# Changing a Minibinder Against a MarR Family Regulator

The target is a DNA-binding MarR family transcriptional regulator from the Rhizobium/Agrobacterium group, possibly a single domain of it.

Target sequence: MLKRARPDDELSLTFTESERGVKTALRPVVIPLSANDDARSIEPSGHFDLMHLLVDTSRLVREQFYDAMRQAELDITFTEYRLLLAVADQGTVRHADLLTNLFLNKSTLSALTGRLRSQGLIEQQFLPDDRRAKIVKLTETGYGLVERAAAVLDRVGFNIGGSPETKAMLVAFRESLSPLA

Starting minibinder: MIEFKSEKEIRDYVQSVRIDLRSEFDKAISKREFPSPEAKEEYRKEFYQALDELLSLEFLYLLRKLKS

Backbone model:
């Protein structure tokens, strides 16, 4: 089943560039309001800096995504892209698995799939032998949209997830929280 | 440790990371002063959302690696 040709993505080159500019990257990125509680912080600087970096990284990823989609005149949100990509990678996906794989609540997923179905991007059906198992699959239009979005992201050098730098950052963060590893 | 052998193992790993990081985040912000309780809750929501988005991308990356 050769459903995709997307190579591995790398998370934000901006984060890598920030590391090379160490003094600038170590300056706390402004967290609304909490940037002012410097006097009494007893938290190790590394933990709180990683929390700031994670939030800022997520913001940058979303901004780069929306800038790319807007310039390409593609009407797709980041959450819609993640859903369509997950379905494309697997061919057919149980509706319930999308909840856990994308960390969405039931009402959000229901609204999302409803919109995507009304746009002709996905189909939903119950399995013949199990009416409780609703599955999701992409239409030809849905595959086309995902492929166009992925091509745009490749063209602008956008990297989402899976980069060695992203993995190292998340692993380091988790290990700093679990010293007995 | 063993490489992932199934989607379930990847999901369990990512969920375990999610739980650990949310717990440590909550502990870290409980000790810090915020201008208001609303500001604290907004920061928590922002961190949780950022974590979920990045972990879902990591899940998809690991799933592709498993299948390649």
């Amino acid at each position: 089943m050769l459903k995709r040709a997307r190579p591995d993505d790398e998370l934000s080159l901006t984060f890598t560039e920030s590391e090379r500019g160490v003094k600038t990257a170590l300056r706390p990125v402004v967290i609304p309001l909490s940037a002012n509680d410097d006097a009494r912080s007893i938290e190790p600087s590394g933990h709180f800096d990683l929390m700031h970096l994670l939030v800022d990284t997520s913001r940058l990823v979303r901004e780069q995504f929306y800038d790319a989609m807007r310039q390409a005149e593609l009407d797709i949100t980041f959450t819609e892209y993640r859903l369509l990509l997950a379905v494309a990678d697997q061919g057919t996906v149980r509706h319930a698995d999308l909840l856990t794989n994308l960390f969405l609540n039931k009402s959000t997923l229901s609204a999302l799939t409803g919109r995507l179905r009304s746009q002709g991007l996905i189909e939903q059906q119950f399995l013949p032998d199990d009416r409780r198992a609703k599955i999701v699959k992409l239409t030809e239009t849905g595959y086309g949209l995902v492929e166009r979005a992925a091509a745009v992201l490749d063209r602008v050098g956008f990297n989402i997830g899976g980069s060695p730098e992203t993995k190292a950052m998340l692993v380091a963060f988790r290990e700093s929280l679990s010293p007995l590893a | 440790m063993i490489e992932f052998k199934s989607e379930k193992e990847i999901r369990d790993y990512v969920q375990s990371v999610r739980i650990d990081l949310r717990s440590e985040f909550d502990k870290a912000i409980s000790k810090r002063e915020f201008p208001s309780p609303e500001a604290k809750e907004e920061y928590r929501k922002e961190f949780y959302q950022a974590l979920d988005e990045l972990l879902s991308l990591e899940f998809l990356y690991l799933l592709r690696k498993l299948k390649s």

All structures and binding outcomes here are computed predictions, not measurements.

## Step 1: R18→H + D52→N

With R18→H + D52→N, one change in each binder helix, predicted affinity rises. The starting design has no reliable placement on the target, whereas the variant settles with both H18 and N52 against target F103, an aromatic loop residue. Trading charged side chains for largely neutral ones plausibly makes it easier to bury them beside that ring, though neither change can be credited alone. The variant becomes the incumbent, the best design so far.

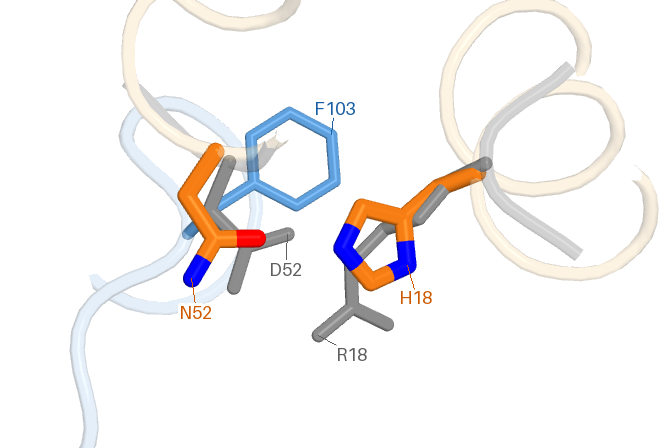
R18→H + D52→N beside target F103, with old side chains in gray, new ones in orange and target residues in blue. These views use one predicted model apiece and draw its polar contacts as dashes; the text goes by what most predictions agree on, which may be fewer bonds.

## Step 2: K67→N

K67→N, at the end of helix 2, is predicted to strengthen binding. Lysine donates a hydrogen bond to the backbone of target D89, which the shorter asparagine only grazes, so local contacts do not explain the gain.

The whole binder shifts, however. Its E7 now hydrogen-bonds to target Q90, while A28 and Y43 meet target M51 and I31, respectively. In exchange, binder L21 leaves target R174, and binder E33 and P35 lose their contacts with target L33. The benefit may come from this repositioning. N67 is carried forward.

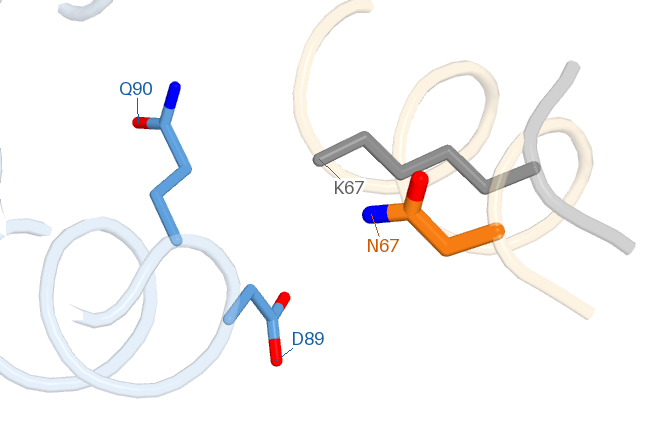
K67→N with target D89 and Q90.

## Step 3: A28→F

A28→F in helix 1 leaves predicted affinity about the same. Alanine touches target M51, and the larger phenylalanine reaches target F48 as well, a natural match for these nonpolar side chains. Binder N67 also gains a hydrogen bond to the backbone of target D89. Yet binder R32 loses target F48 and binder Y43 loses target I31, so gains and losses may cancel. The incumbent keeps A28.

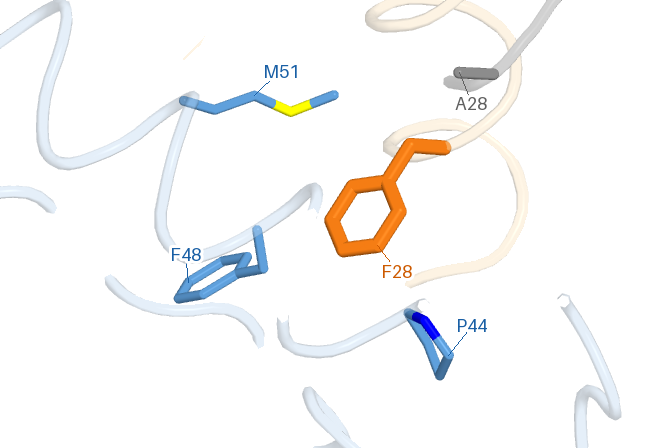
A28→F with target P44, F48 and M51.

## Step 4: Y43→V + Q49→K + E58→I + Y61→F

The variant Y43→V + Q49→K + E58→I + Y61→F, altered only in helix 2, is expected to be a much weaker binder. It has no dependable bound structure. In the incumbent, Y43 rests against target I31 and H52, Q49 brushes target R62, and E58 and Y61 make no consistent contact.

Valine lacks tyrosine's reach, and lysine could be repelled by target R62. Either might contribute, but the changes are not tested separately. All are discarded.

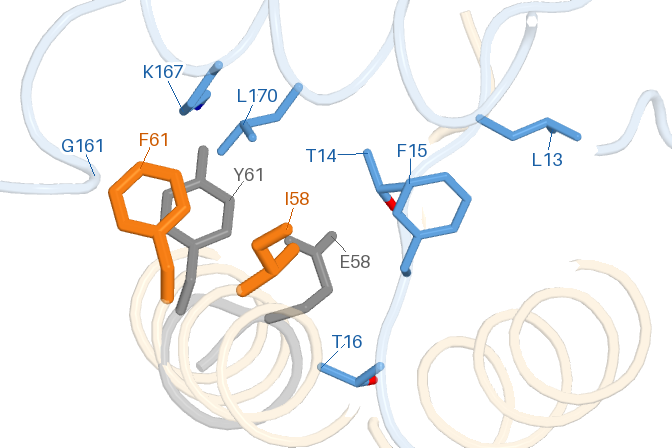
E58→I + Y61→F with nearby target residues, including F15, K167 and L170.

## Step 5: L62→V + N67→D

Predicted affinity falls sharply with L62→V + N67→D in helix 2. The binder again loses its defined placement, although L62 has no lasting target contact in the incumbent and N67 only skims target D89. Aspartate may bring one negative charge too near another, and β-branched valine suits a helix less well than leucine. The pair cannot be disentangled, and the incumbent stands.

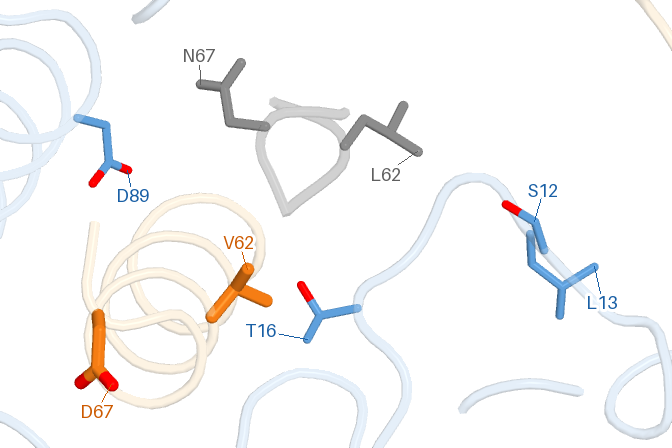
L62→V + N67→D, overlaid on the earlier design's pose, with target S12, L13, T16 and D89.

## Step 6: R11→Q + V17→L + A28→F + Q49→D

The combination R11→Q + V17→L + A28→F + Q49→D is favored by the calculation. In helix 1, Q11 gives up arginine's salt bridge to target D97 but still lies against target T100 and hydrogen-bonds to target N101. L17 packs against target R174, which valine scarcely reaches, and F28 extends beyond target M51 to E43 and F48. In helix 2, D49 loses glutamine's faint contact with target R62. Binder Y43 and E53 also lose packing against target I31 and R82, respectively.

Leucine's fuller contact is a reasonable source of the gain, since arginine has a nonpolar stem to pack against, but this is an inference. A28→F alone makes no clear difference in step 3. All four changes enter the incumbent.

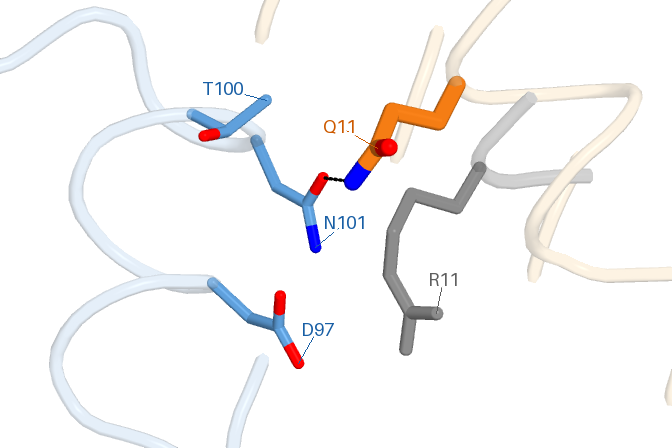
R11→Q with target D97, T100 and N101.

## Step 7: E7→V

With E7→V, early in helix 1, the design is expected to be a stronger binder. Glutamate hydrogen-bonds to target Q90 but also sits close to the negative charge of target D97. Valine has neither interaction and makes only glancing contact with Q90. Farther along the helix, binder D20 gains packing against target L177. Relief of charge repulsion probably outweighs the lost hydrogen bond, and V7 is retained.

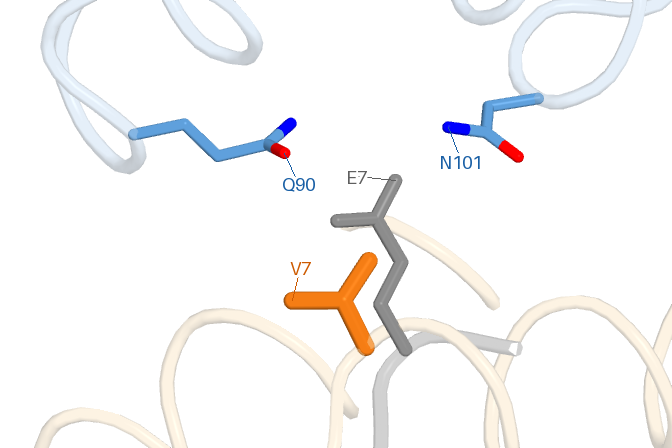
E7→V with target Q90 and N101.

## Step 8: Y13→V + R32→H + E46→S + S56→Q

Y13→V + R32→H + E46→S + S56→Q is strongly disfavored by the calculation. No reliable complex emerges. In the incumbent, Y13 in helix 1 lightly touches target V171 and R174, and R32 in the loop brushes target P32 and S34. In helix 2, E46 lies against target V55, while S56 hydrogen-bonds to target R82 and packs against target L102.

A longer glutamine may not fit where serine does, although the other changes could share the blame. None is kept.

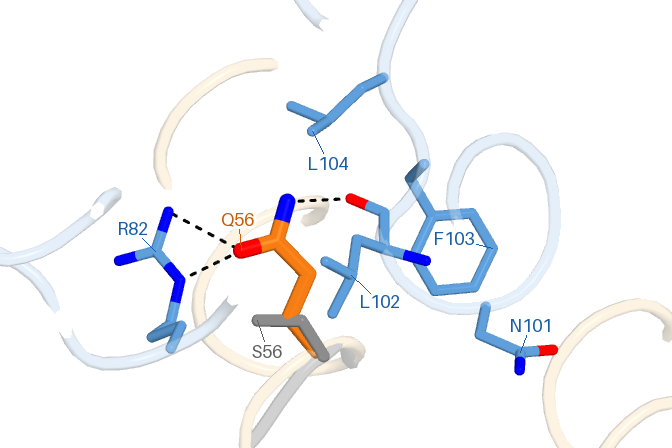
S56→Q with target R82, N101, L102, F103 and L104.

## Step 9: N67→K

N67→K restores the original residue near the binder's C-terminus, and predicted affinity holds roughly steady. Asparagine now hydrogen-bonds to the backbone of target D89, and lysine hardly touches it, the reverse of step 2. Binder L54 gains contact with target L170 as binder L55 loses it, and binder S16 and D20 lose target R174 and L177, respectively.

The earlier advantage of asparagine therefore seems to depend on the surrounding sequence and pose. The incumbent keeps N67.

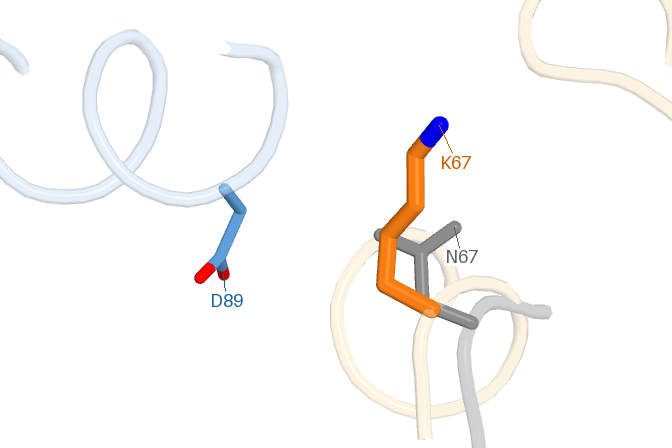
N67→K with target D89.

## Step 10: L57→F

L57→F in helix 2 is predicted to weaken binding greatly. Leucine nestles among target F78, R82 and I160. Phenylalanine keeps F78 and R82 but exchanges I160 for V61. Binder E53 loses its salt bridge to target R82, and the helix 1 contacts of S16 and D20 disappear too.

Those helix 1 contacts are also lost in step 9 at little cost, which points toward the disturbance around target R82. Both side chains are hydrophobic, so the likely problem is the ring's size and rigid shape. L57 stays.

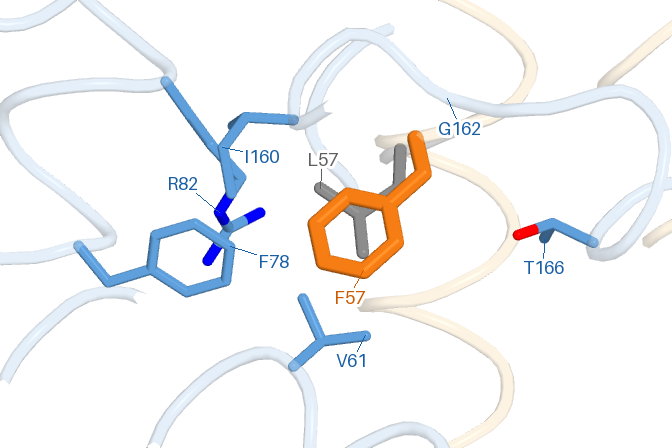
L57→F with target residues including V61, F78, R82 and I160.

## Step 11: L17→S

L17→S in helix 1 causes a steep fall in predicted affinity. Leucine packs against target R174, and with serine the binder no longer finds a definite position. A small polar side chain offers little surface to the arginine's stem and may also destabilize the helix. Since earlier designs dock with valine here, the position appears to need nonpolar bulk. The incumbent keeps L17.

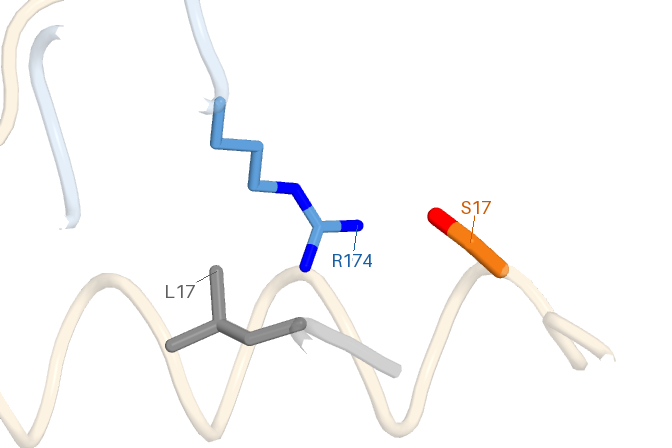
L17→S, overlaid on the earlier design's pose, with target R174.

## Step 12: F34→M

The calculation is essentially indifferent to F34→M in the binder's loop. Phenylalanine rests on target P32, a common pairing of aromatic ring and proline, while flexible methionine finds no regular partner. Binder D20 also loses target L177. Neither contact appears essential, but without a gain the incumbent retains F34.

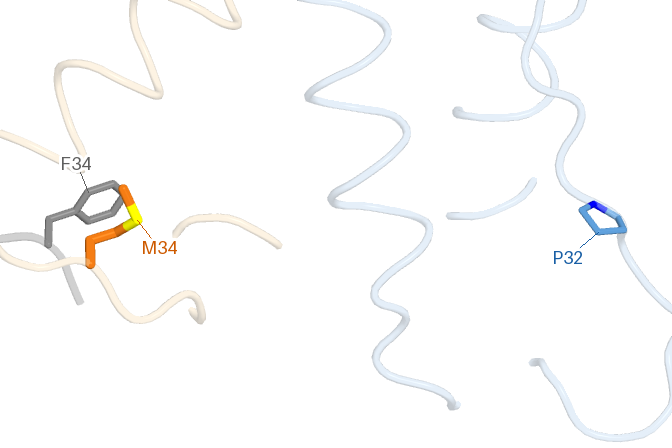
F34→M with target P32.

## Step 13: R32→N

With R32→N, also in the loop, predicted binding is about level with the incumbent's. Arginine only brushes target P32 and S34, so little is surrendered when asparagine makes no stable contact. Elsewhere, binder Y61 gains target K167 and binder L55 loses target L170. The charge at position 32 seems dispensable, though the change is not adopted.

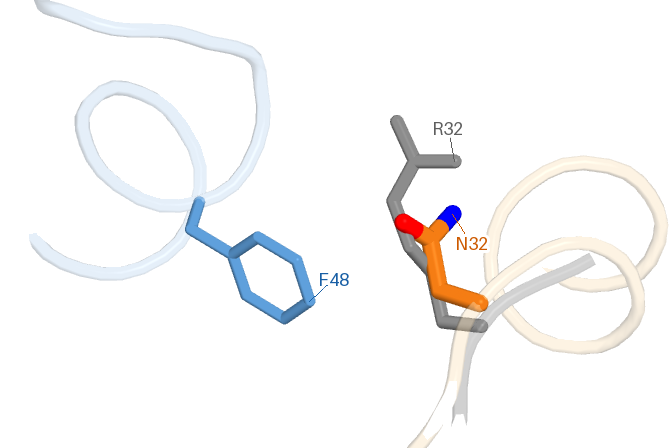
R32→N with target F48, the old binder overlaid on the new pose.

## Step 14: E46→S

E46→S in helix 2 has no appreciable effect on predicted affinity. Glutamate packs against target V55, whereas serine only grazes V55 and target R27. Binder S16, D20 and L55 lose their contacts with target R174, L177 and L170, respectively, at no evident cost. This suggests that E46→S alone does not account for the large loss in step 8. E46 remains.

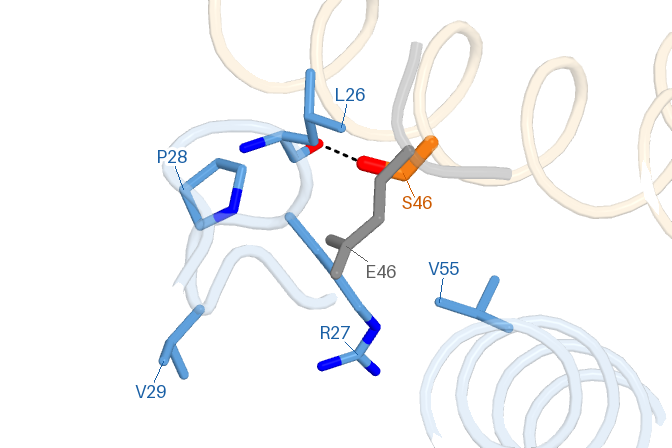
E46→S with target residues including R27 and V55.

## Step 15: F28→M + E53→W

F28→M + E53→W gives what is expected to be a far weaker binder. In helix 1, methionine keeps target F48 but loses M51. In helix 2, E53 hydrogen-bonds to target S58, forms salt bridges with target R62 and R82, and packs against R62 and F78. Tryptophan lies against target S58, V61, R62 and F78 but replaces none of those polar bonds. Binder L54 also loses target T57, and the S16 and D20 contacts drop away again.

Removing an acid from between two arginines is the likelier cause, especially as position 28 tolerates both alanine and phenylalanine, but neither change is isolated. The incumbent is unchanged.

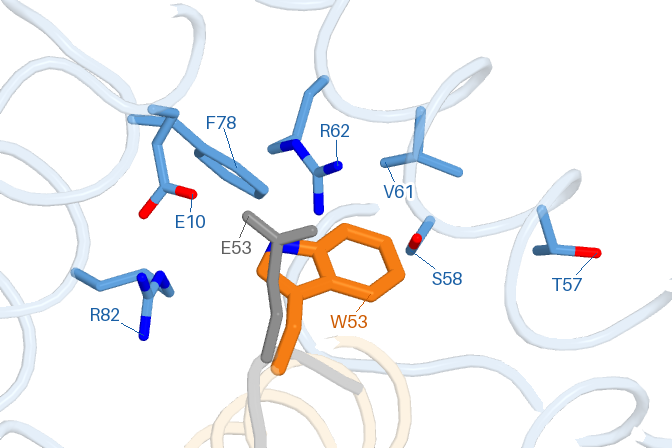
E53→W with target residues including S58, R62, F78 and R82.

## The resulting design

The best design is the incumbent from step 7, carrying E7→V + R11→Q + V17→L + R18→H + A28→F + Q49→D + D52→N + K67→N. It has a confidently modelled interface and is predicted to bind far more strongly than the starting design.

Final sequence: MIEFKSVKEIQDYVQSLHIDLRSEFDKFISKREFPSPEAKEEYRKEFYDALNELLSLEFLYLLRKLNS

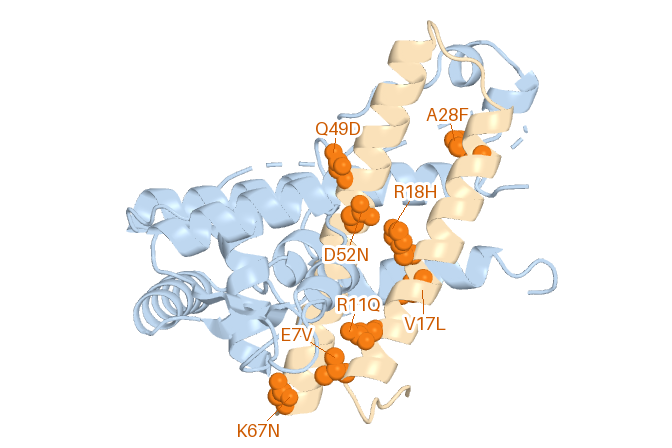
The final complex, with the target in pale blue, the binder in pale orange and side chains that differ from the start as orange spheres.

## What this target wants from a binder

The predictions favor leucine at binder position 57, among target F78, R82 and I160, and nonpolar bulk at position 17, against target R174. These have the clearest support from single changes. Less directly, they favor an acid at position 53 between target R62 and R82, a small hydrogen-bonding residue at 56, and neutral residues at 18 and 52 beside target F103.

Around these positions, the modelled interface uses nonpolar binder residues F25 and F47 against target M51, and L60 against target L85 and A86. Salt bridges join binder D20 to target R174 and binder R64 to target D89. None of these binder residues is tested by substitution. Positions 28, 32, 34 and 46 accept the single changes tried, and position 67 takes asparagine or lysine in the final background.

The predictions argue against an aromatic ring at 57, serine at 17 and a negative charge at 7 near target D97. More tentatively, they discourage an acid at 67 beside target D89 and the replacement of E53's salt bridges with aromatic packing.